Interviewer: The target is a carbonic anhydrase from an unclassified Planctomycetota bacterium, possibly just one domain of the protein.

Target sequence: MNVYEVIPRVSPEAIVVYCCDPRFQTAFGPFVESELGLKKGQYVPLVVAGGAGVLANPDRLPNEFEFLKNRFELFHEHFASIRRLVLINHEDCVYYKTLAGKIPALEEYAAEPCHWPREDLTRIAQTFDRLLSHLGWGVELYYAGFTNGDRSQVAFDRIRV

Starting minibinder: GFDEPAYVARTTRKFAEALREFARNDGPPEQVPLLFAFADAVERGDLDEIASIIRALRAAGASRSDLWLYRGQYRFIRSN

A model of the two together, with the target as the first chain:
Amino acid sequence: MNVYEVIPRVSPEAIVVYCCDPRFQTAFGPFVESELGLKKGQYVPLVVAGGAGVLANPDRLPNEFEFLKNRFELFHEHFASIRRLVLINHEDCVYYKTLAGKIPALEEYAAEPCHWPREDLTRIAQTFDRLLSHLGWGVELYYAGFTNGDRSQVAFDRIRV
Amino acid sequence: GFDEPAYVARTTRKFAEALREFARNDGPPEQVPLLFAFADAVERGDLDEIASIIRALRAAGASRSDLWLYRGQYRFIRSN
């Protein structure tokens, strides 16, 4: 019988949202833990397709927005220790490419699909401030972009708004 | 779809009621009148009054965690 250790009592300081894209999992974890200083048990990982982009369109994609909003509300009630919301988008996101092809109301994504995962972070911050600021969290925004043409490495850029 | 005005109204009411419940059950005596006034100001959306009451709650010893939440509610109302 194999046993696995857990952390039986936790007070996470952050929620961290990033995409489930398998290519980026080797970067997201180390970035969060080494550069942001959030160790396992110190944050709630919310790993969903599209990452923070799920929040960008409450009017045009209300079910997407409401799904993540309901998770934020759940964790707000359960973990009073949370102070930070860390939102990470990345280059070459399949969620954005899928939206560009399927939802006519999001035609701007089809016109410039490579730019919108980064550009949306400003809209996401504005949406959070308008609709979710009552949660009392500080919002941090990061974009993971490829550092060269072979797409084997990413760097994280902090987006200030 | 997502009914933003209904959501904003519901969220505001839930916050005001949570303040009143805290005031009734666990509020430090020096904060209680301010907590009830805060709940009423939140429901009216009176931003100047909200900001003034938050300052008074800080002066009355409200915790850093509580002040973060109160200031978040101020921003929420300011935006809506």

Designer: All structures and binding effects here are computational predictions, with no experimental measurements behind them.

Interviewer: What happens on mutating the binder's asparagine 80 to serine?

Designer: Predicted binding is weaker. Asn80, the binder's C-terminal residue, hydrogen bonds to the backbone of the target's Arg130. Serine is shorter and may not reach that far, though the variant's placement is too uncertain to tell.

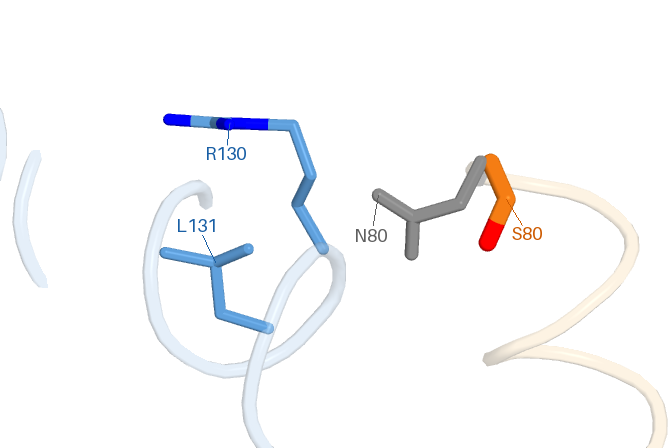
Asparagine 80 to serine near the target's Arg130 and Leu131, with the old side chain gray, the new one orange and target residues blue. These views use one predicted model apiece and draw its polar contacts as dashes; the discussion ignores those that don't recur across predictions.

Interviewer: How about phenylalanine 76 to aspartate, in the binder's fourth helix?

Designer: The modelled interaction gets much weaker, and no reliable binding arrangement emerges. Phe76 rests against the target's Leu131 and His134, while its backbone hydrogen bonds to Ser133 on the same target helix. A small, charged side chain is probably a poor substitute for a ring on that partly hydrophobic surface.

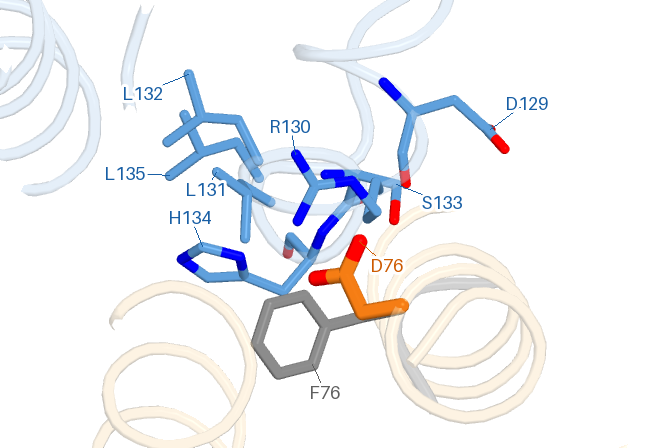
Phenylalanine 76 to aspartate, overlaid on the earlier pose, with target residues Asp129 through Leu135.

Interviewer: And phenylalanine 76 to asparagine?

Designer: This too is expected to be a far weaker binder, with an uncertain position on the target. Asparagine is neutral, so aspartate's charge cannot be the whole explanation. Both mutations remove the ring that covers the target's Leu131 and His134.

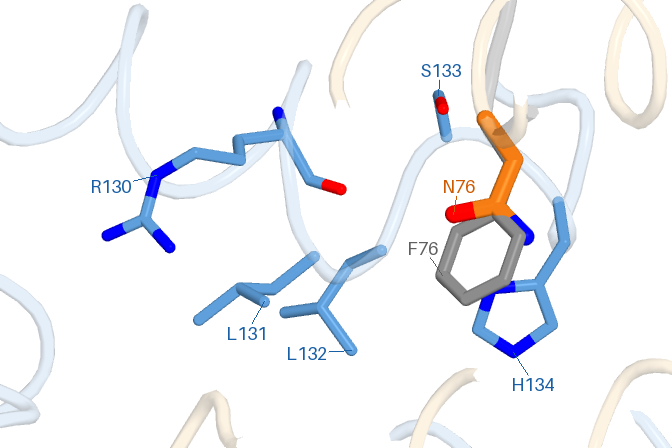
Phenylalanine 76 to asparagine, overlaid on the earlier pose, with target residues Arg130 through His134.

Interviewer: What does asparagine 80 to histidine do?

Designer: It is predicted to diminish binding, and its contacts cannot be read reliably. Histidine can form hydrogen bonds, but its ring may not meet the target's Arg130 backbone as the asparagine amide does. With serine also falling short, polarity alone seems insufficient here.

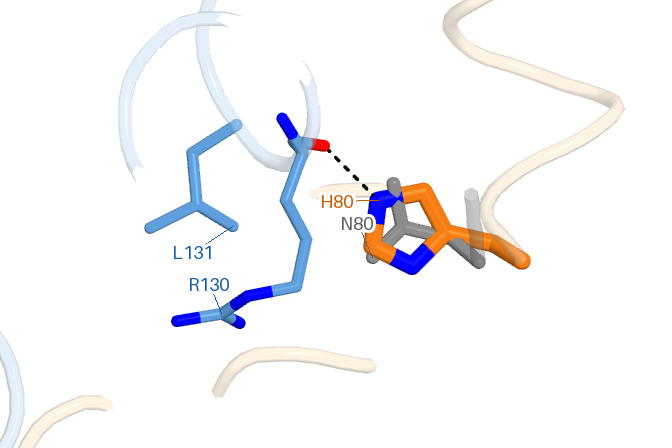
Asparagine 80 to histidine beside the target's Arg130 and Leu131.

Interviewer: What about arginine 78 to tyrosine, in the fourth helix?

Designer: Predicted binding is much weaker, with no dependable placement. The binder's Arg78 only grazes the target's Asp129, so direct contacts don't explain a loss this large. Its positive charge might help near that aspartate, but this is speculation.

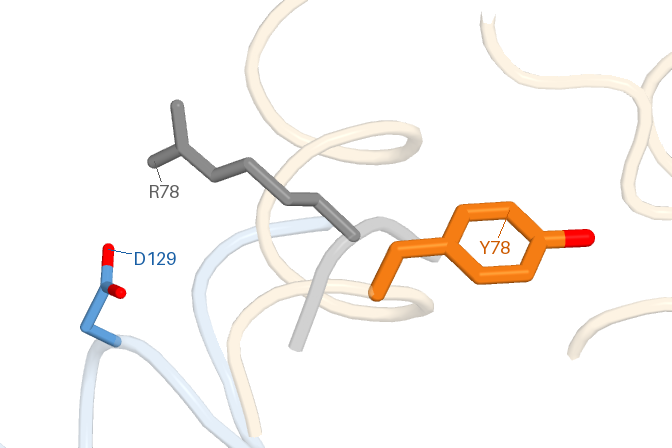
Arginine 78 to tyrosine, overlaid on the earlier pose, with the target's Asp129.

Interviewer: Near the binder's N-terminus, how does phenylalanine 2 to tyrosine fare?

Designer: The modelled interaction gets weaker. Phe2 reaches from a loop to lie against Phe65, Glu66 and Lys69 on a target helix. Tyrosine adds only a hydroxyl, which may crowd the site or be costly to shield from water. The prediction leaves the new ring's position in doubt.

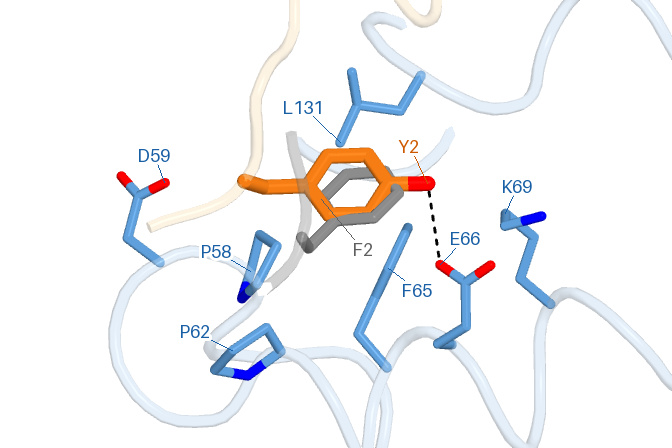
Phenylalanine 2 to tyrosine among target residues including Pro62, Phe65, Glu66 and Lys69.

Interviewer: Suppose we change serine 79 to lysine, in the fourth helix.

Designer: That is predicted to diminish binding sharply. The binder's Ser79 hydrogen bonds to the target's Asp129 and sits against Arg130. Lysine could in principle pair with the aspartate, but it is much longer and brings positive charge next to the arginine. Either might hurt, and there is no trustworthy pose to distinguish them.

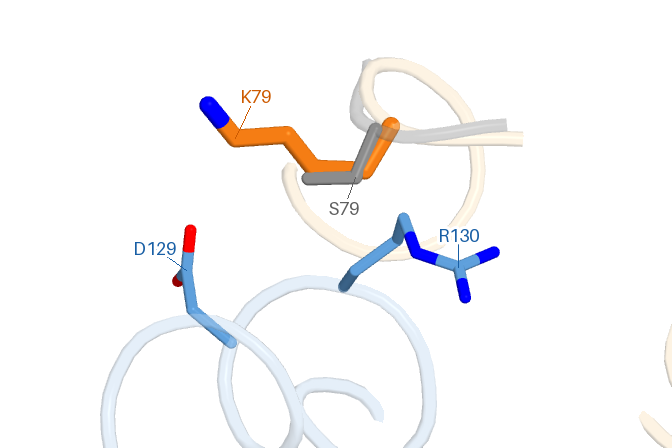
Serine 79 to lysine with the target's Asp129 and Arg130.

Interviewer: What comes of phenylalanine 76 to glycine?

Designer: It is expected to be a weaker binder, again without a settled placement. Glycine leaves no side chain to cover the target's Leu131 and His134, and it tends to destabilize helices. Yet the predicted loss is smaller than with aspartate or asparagine, which the contacts don't explain.

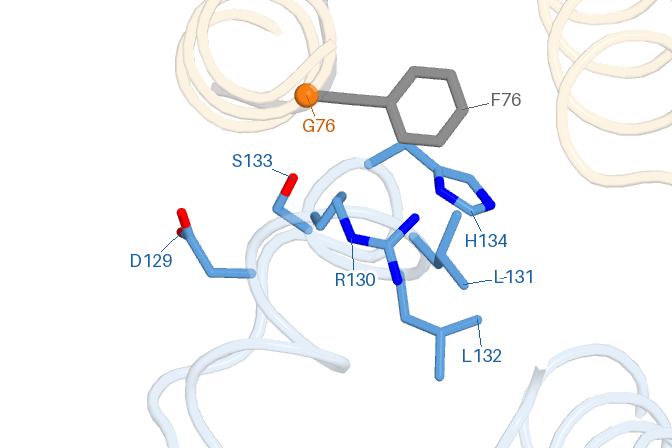
Phenylalanine 76 to glycine, overlaid on the earlier pose, with target residues Asp129 through His134.

Interviewer: In the binder's first helix, what about glutamate 4 to lysine?

Designer: Predicted binding becomes far weaker. Glu4 makes a salt bridge with the target's Arg130 and leans on Leu131. Reversing the charge plausibly turns that attraction into repulsion, although the model cannot say where this variant sits.

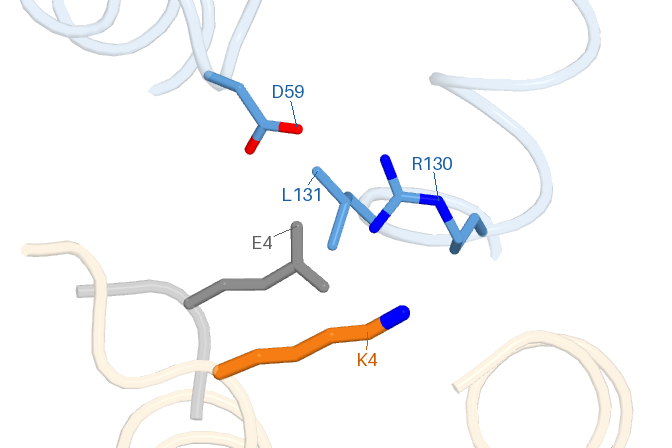
Glutamate 4 to lysine, overlaid on the earlier pose, with the target's Asp59, Arg130 and Leu131.

Interviewer: And tyrosine 7 to histidine, in the same helix?

Designer: The modelled interaction gets much weaker, and the binding arrangement becomes unclear. The binder's Tyr7 touches the target's Lys69 and Leu131, spanning two helices, and hydrogen bonds to the Leu131 backbone. Histidine is aromatic but shorter, so it probably cannot do both jobs.

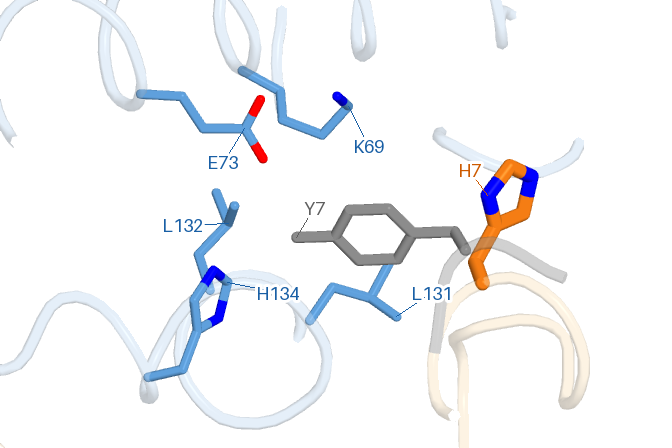
Tyrosine 7 to histidine, overlaid on the earlier pose, with target residues including Lys69, Leu131 and His134.

Interviewer: How does serine 65 to arginine, in the fourth helix, turn out?

Designer: Predicted binding is stronger. The binder's Ser65 hydrogen bonds to Arg83 in a target loop. Arginine gives up that bond, instead lying against the target's Ala80 and hydrogen bonding to its backbone. The longer reach seems to suit this loop. This variant becomes the working design.

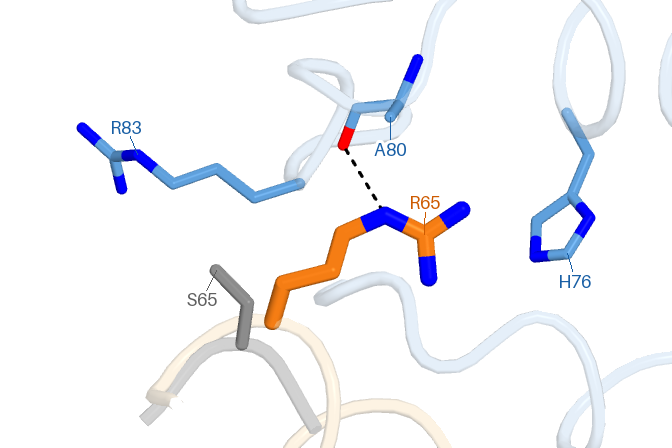
Serine 65 to arginine with the target's His76, Ala80 and Arg83.

Interviewer: On that working design, what does phenylalanine 76 to leucine do?

Designer: It is predicted to diminish binding greatly, leaving no credible pose. Leucine is hydrophobic and comfortable in helices, so those properties are apparently not enough. Taken together, the substitutions here suggest that the target's Leu131 and His134 favor the broad, flat ring of phenylalanine.

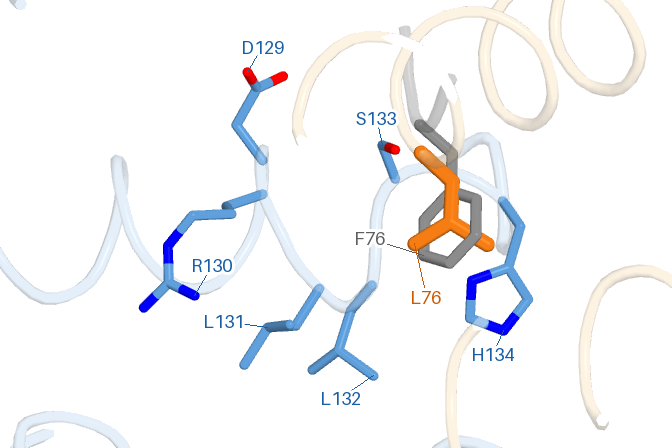
Phenylalanine 76 to leucine with target residues Asp129 through His134.

Interviewer: What about the binder's arginine 65 to lysine?

Designer: Predicted binding is essentially unchanged. Lysine still lies against the target's Ala80 but lacks the backbone hydrogen bond. That suggests the bond is dispensable, and that what matters is something both residues share, such as length or positive charge. The working design keeps arginine.

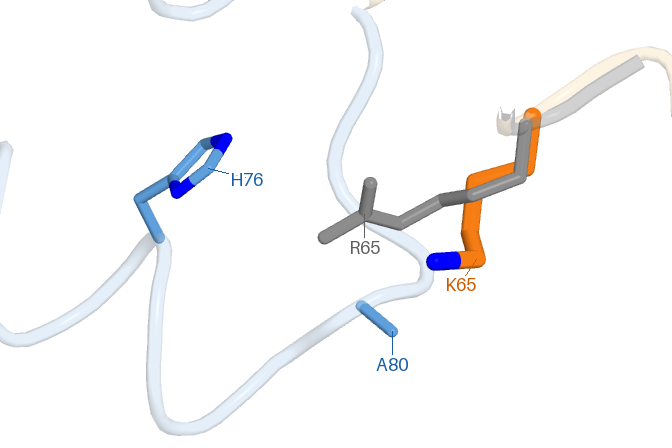
Arginine 65 to lysine beside the target's His76 and Ala80.

Interviewer: And glycine 1 to methionine, at the binder's N-terminus?

Designer: The modelled interaction gets weaker. Gly1 just brushes the target's Pro62, and methionine makes only glancing contact with Pro62 and Asp59. Elsewhere, the binder's Ser79 loses its hydrogen bond to the target's Asp129. The extra bulk may shift the binder slightly while gaining little packing of its own.

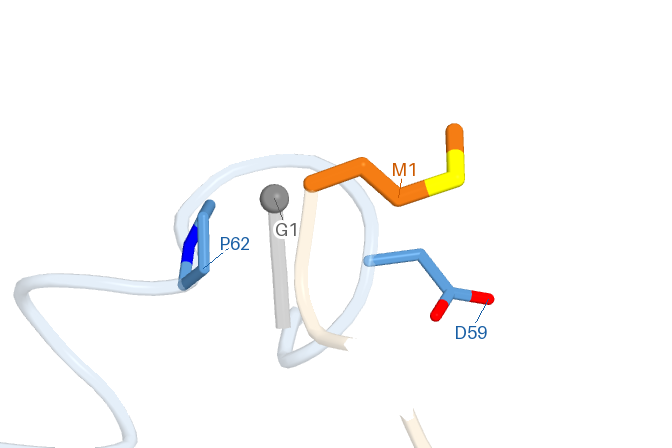
Glycine 1 to methionine near the target's Asp59 and Pro62.

Interviewer: What is the effect of tryptophan 68 to arginine, in the fourth helix?

Designer: This is expected to be a stronger binder. Both the old and new side chains lie against the target's Arg83, so the contacts don't account for the gain. Arginines can stack despite their like charges, but that would not explain an advantage over tryptophan. The mutation joins Arg65 in the working design.

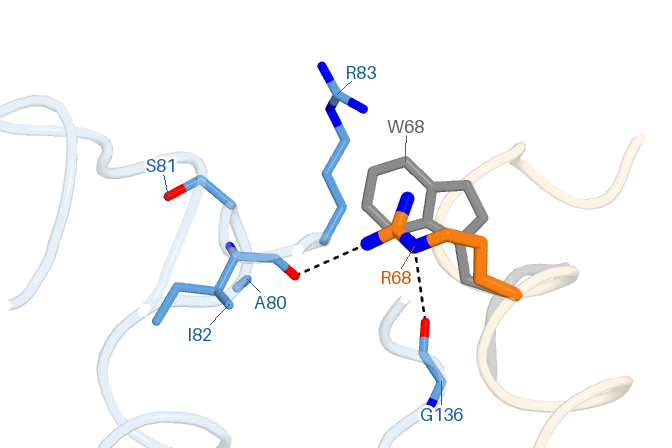
Tryptophan 68 to arginine with target residues Ala80 through Arg83 and Gly136.

Interviewer: How about tyrosine 7 to serine?

Designer: Predicted binding is much weaker, and the placement is unreliable. Serine keeps a hydroxyl but lacks the ring that lies against the target's Lys69 and Leu131 and carries that hydroxyl outward. Together with the histidine variant, this suggests that the site needs tyrosine's combination of reach, packing and hydrogen bonding.

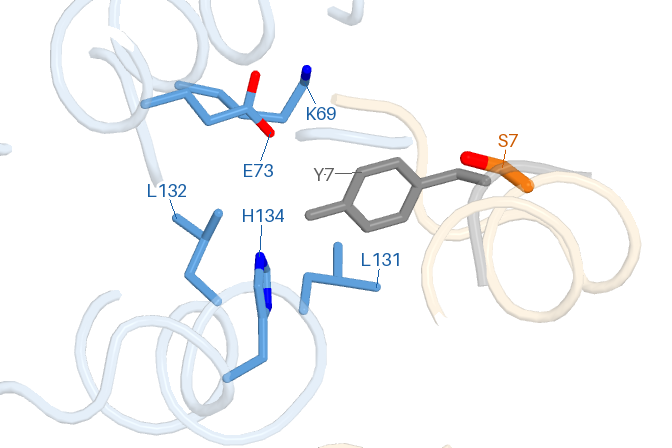
Tyrosine 7 to serine, overlaid on the earlier pose, with target residues including Lys69, Leu131 and His134.

Interviewer: What happens with glutamine 73 to tryptophan, in the fourth helix?

Designer: It is predicted to boost binding. The binder's Gln73 only skims the target's Ser133 and His134, whereas tryptophan settles against His134. Other contacts appear too. The binder's Tyr7 gains a hydrogen bond to His134, and its Phe2 makes a backbone-to-backbone hydrogen bond with the target's Pro58 and regains contact with Lys69. The large ring may fill spare room and help seat the whole binder. Trp73 enters the working design.

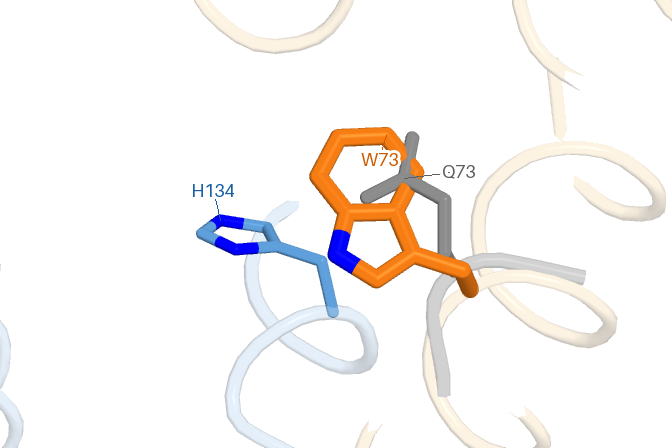
Glutamine 73 to tryptophan beside the target's His134.

Interviewer: And glutamate 4 to aspartate?

Designer: The modelled interaction gets far weaker, with no clear pose. The binder's Glu4 pairs with the target's Arg130 and touches Leu131, while lying close to the negatively charged Asp59. Aspartate keeps the charge but is one carbon shorter, so it may miss the arginine and still feel that repulsion. With the lysine result, this suggests that both charge and length matter.

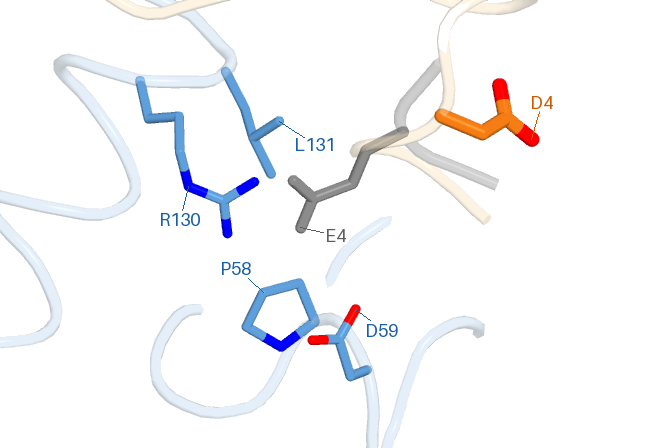
Glutamate 4 to aspartate with the target's Pro58, Asp59, Arg130 and Leu131.

Interviewer: Which design comes out best overall?

Designer: The one carrying serine 65 to arginine, tryptophan 68 to arginine and glutamine 73 to tryptophan. It is expected to be a much stronger binder than the starting design, and its interface is modelled with confidence.

Final minibinder: GFDEPAYVARTTRKFAEALREFARNDGPPEQVPLLFAFADAVERGDLDEIASIIRALRAAGASRRDLRLYRGWYRFIRSN

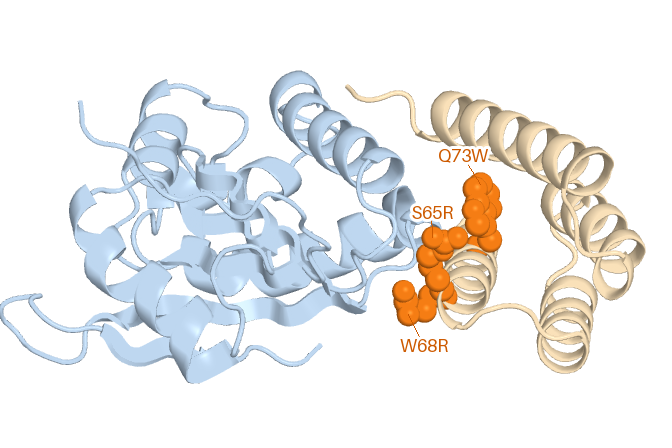
The whole final complex, with the target pale blue, the binder pale orange and the side chains that differ from the start as orange spheres.

Interviewer: So what does this target want from a binder?

Designer: The predictions favor aromatic rings around the target's Leu131 and His134. On the binder, that means phenylalanine at 76, tyrosine at 7 and tryptophan at 73, with another phenylalanine at 2 reaching toward the target's Pro58, Pro62, Phe65 and Lys69. The binder's Thr11 also touches His134, but no variant tests it.

Around the target's Asp129 and Arg130, they favor polar side chains of the right length: glutamate at binder position 4, serine at 79 and asparagine at 80. Facing the target loop that holds Ala80 and Arg83, they favor long, positive side chains, with arginine or lysine at binder position 65 and arginine at 68.

They argue against shrinking the rings at binder positions 7 and 76, shortening or reversing the charge of Glu4, or putting lysine at 79. Glancing contacts are not free to change either, since methionine at 1 and tyrosine at 78 both weaken predicted binding. Even close chemical relatives deserve caution, including tyrosine for Phe2 and leucine for Phe76.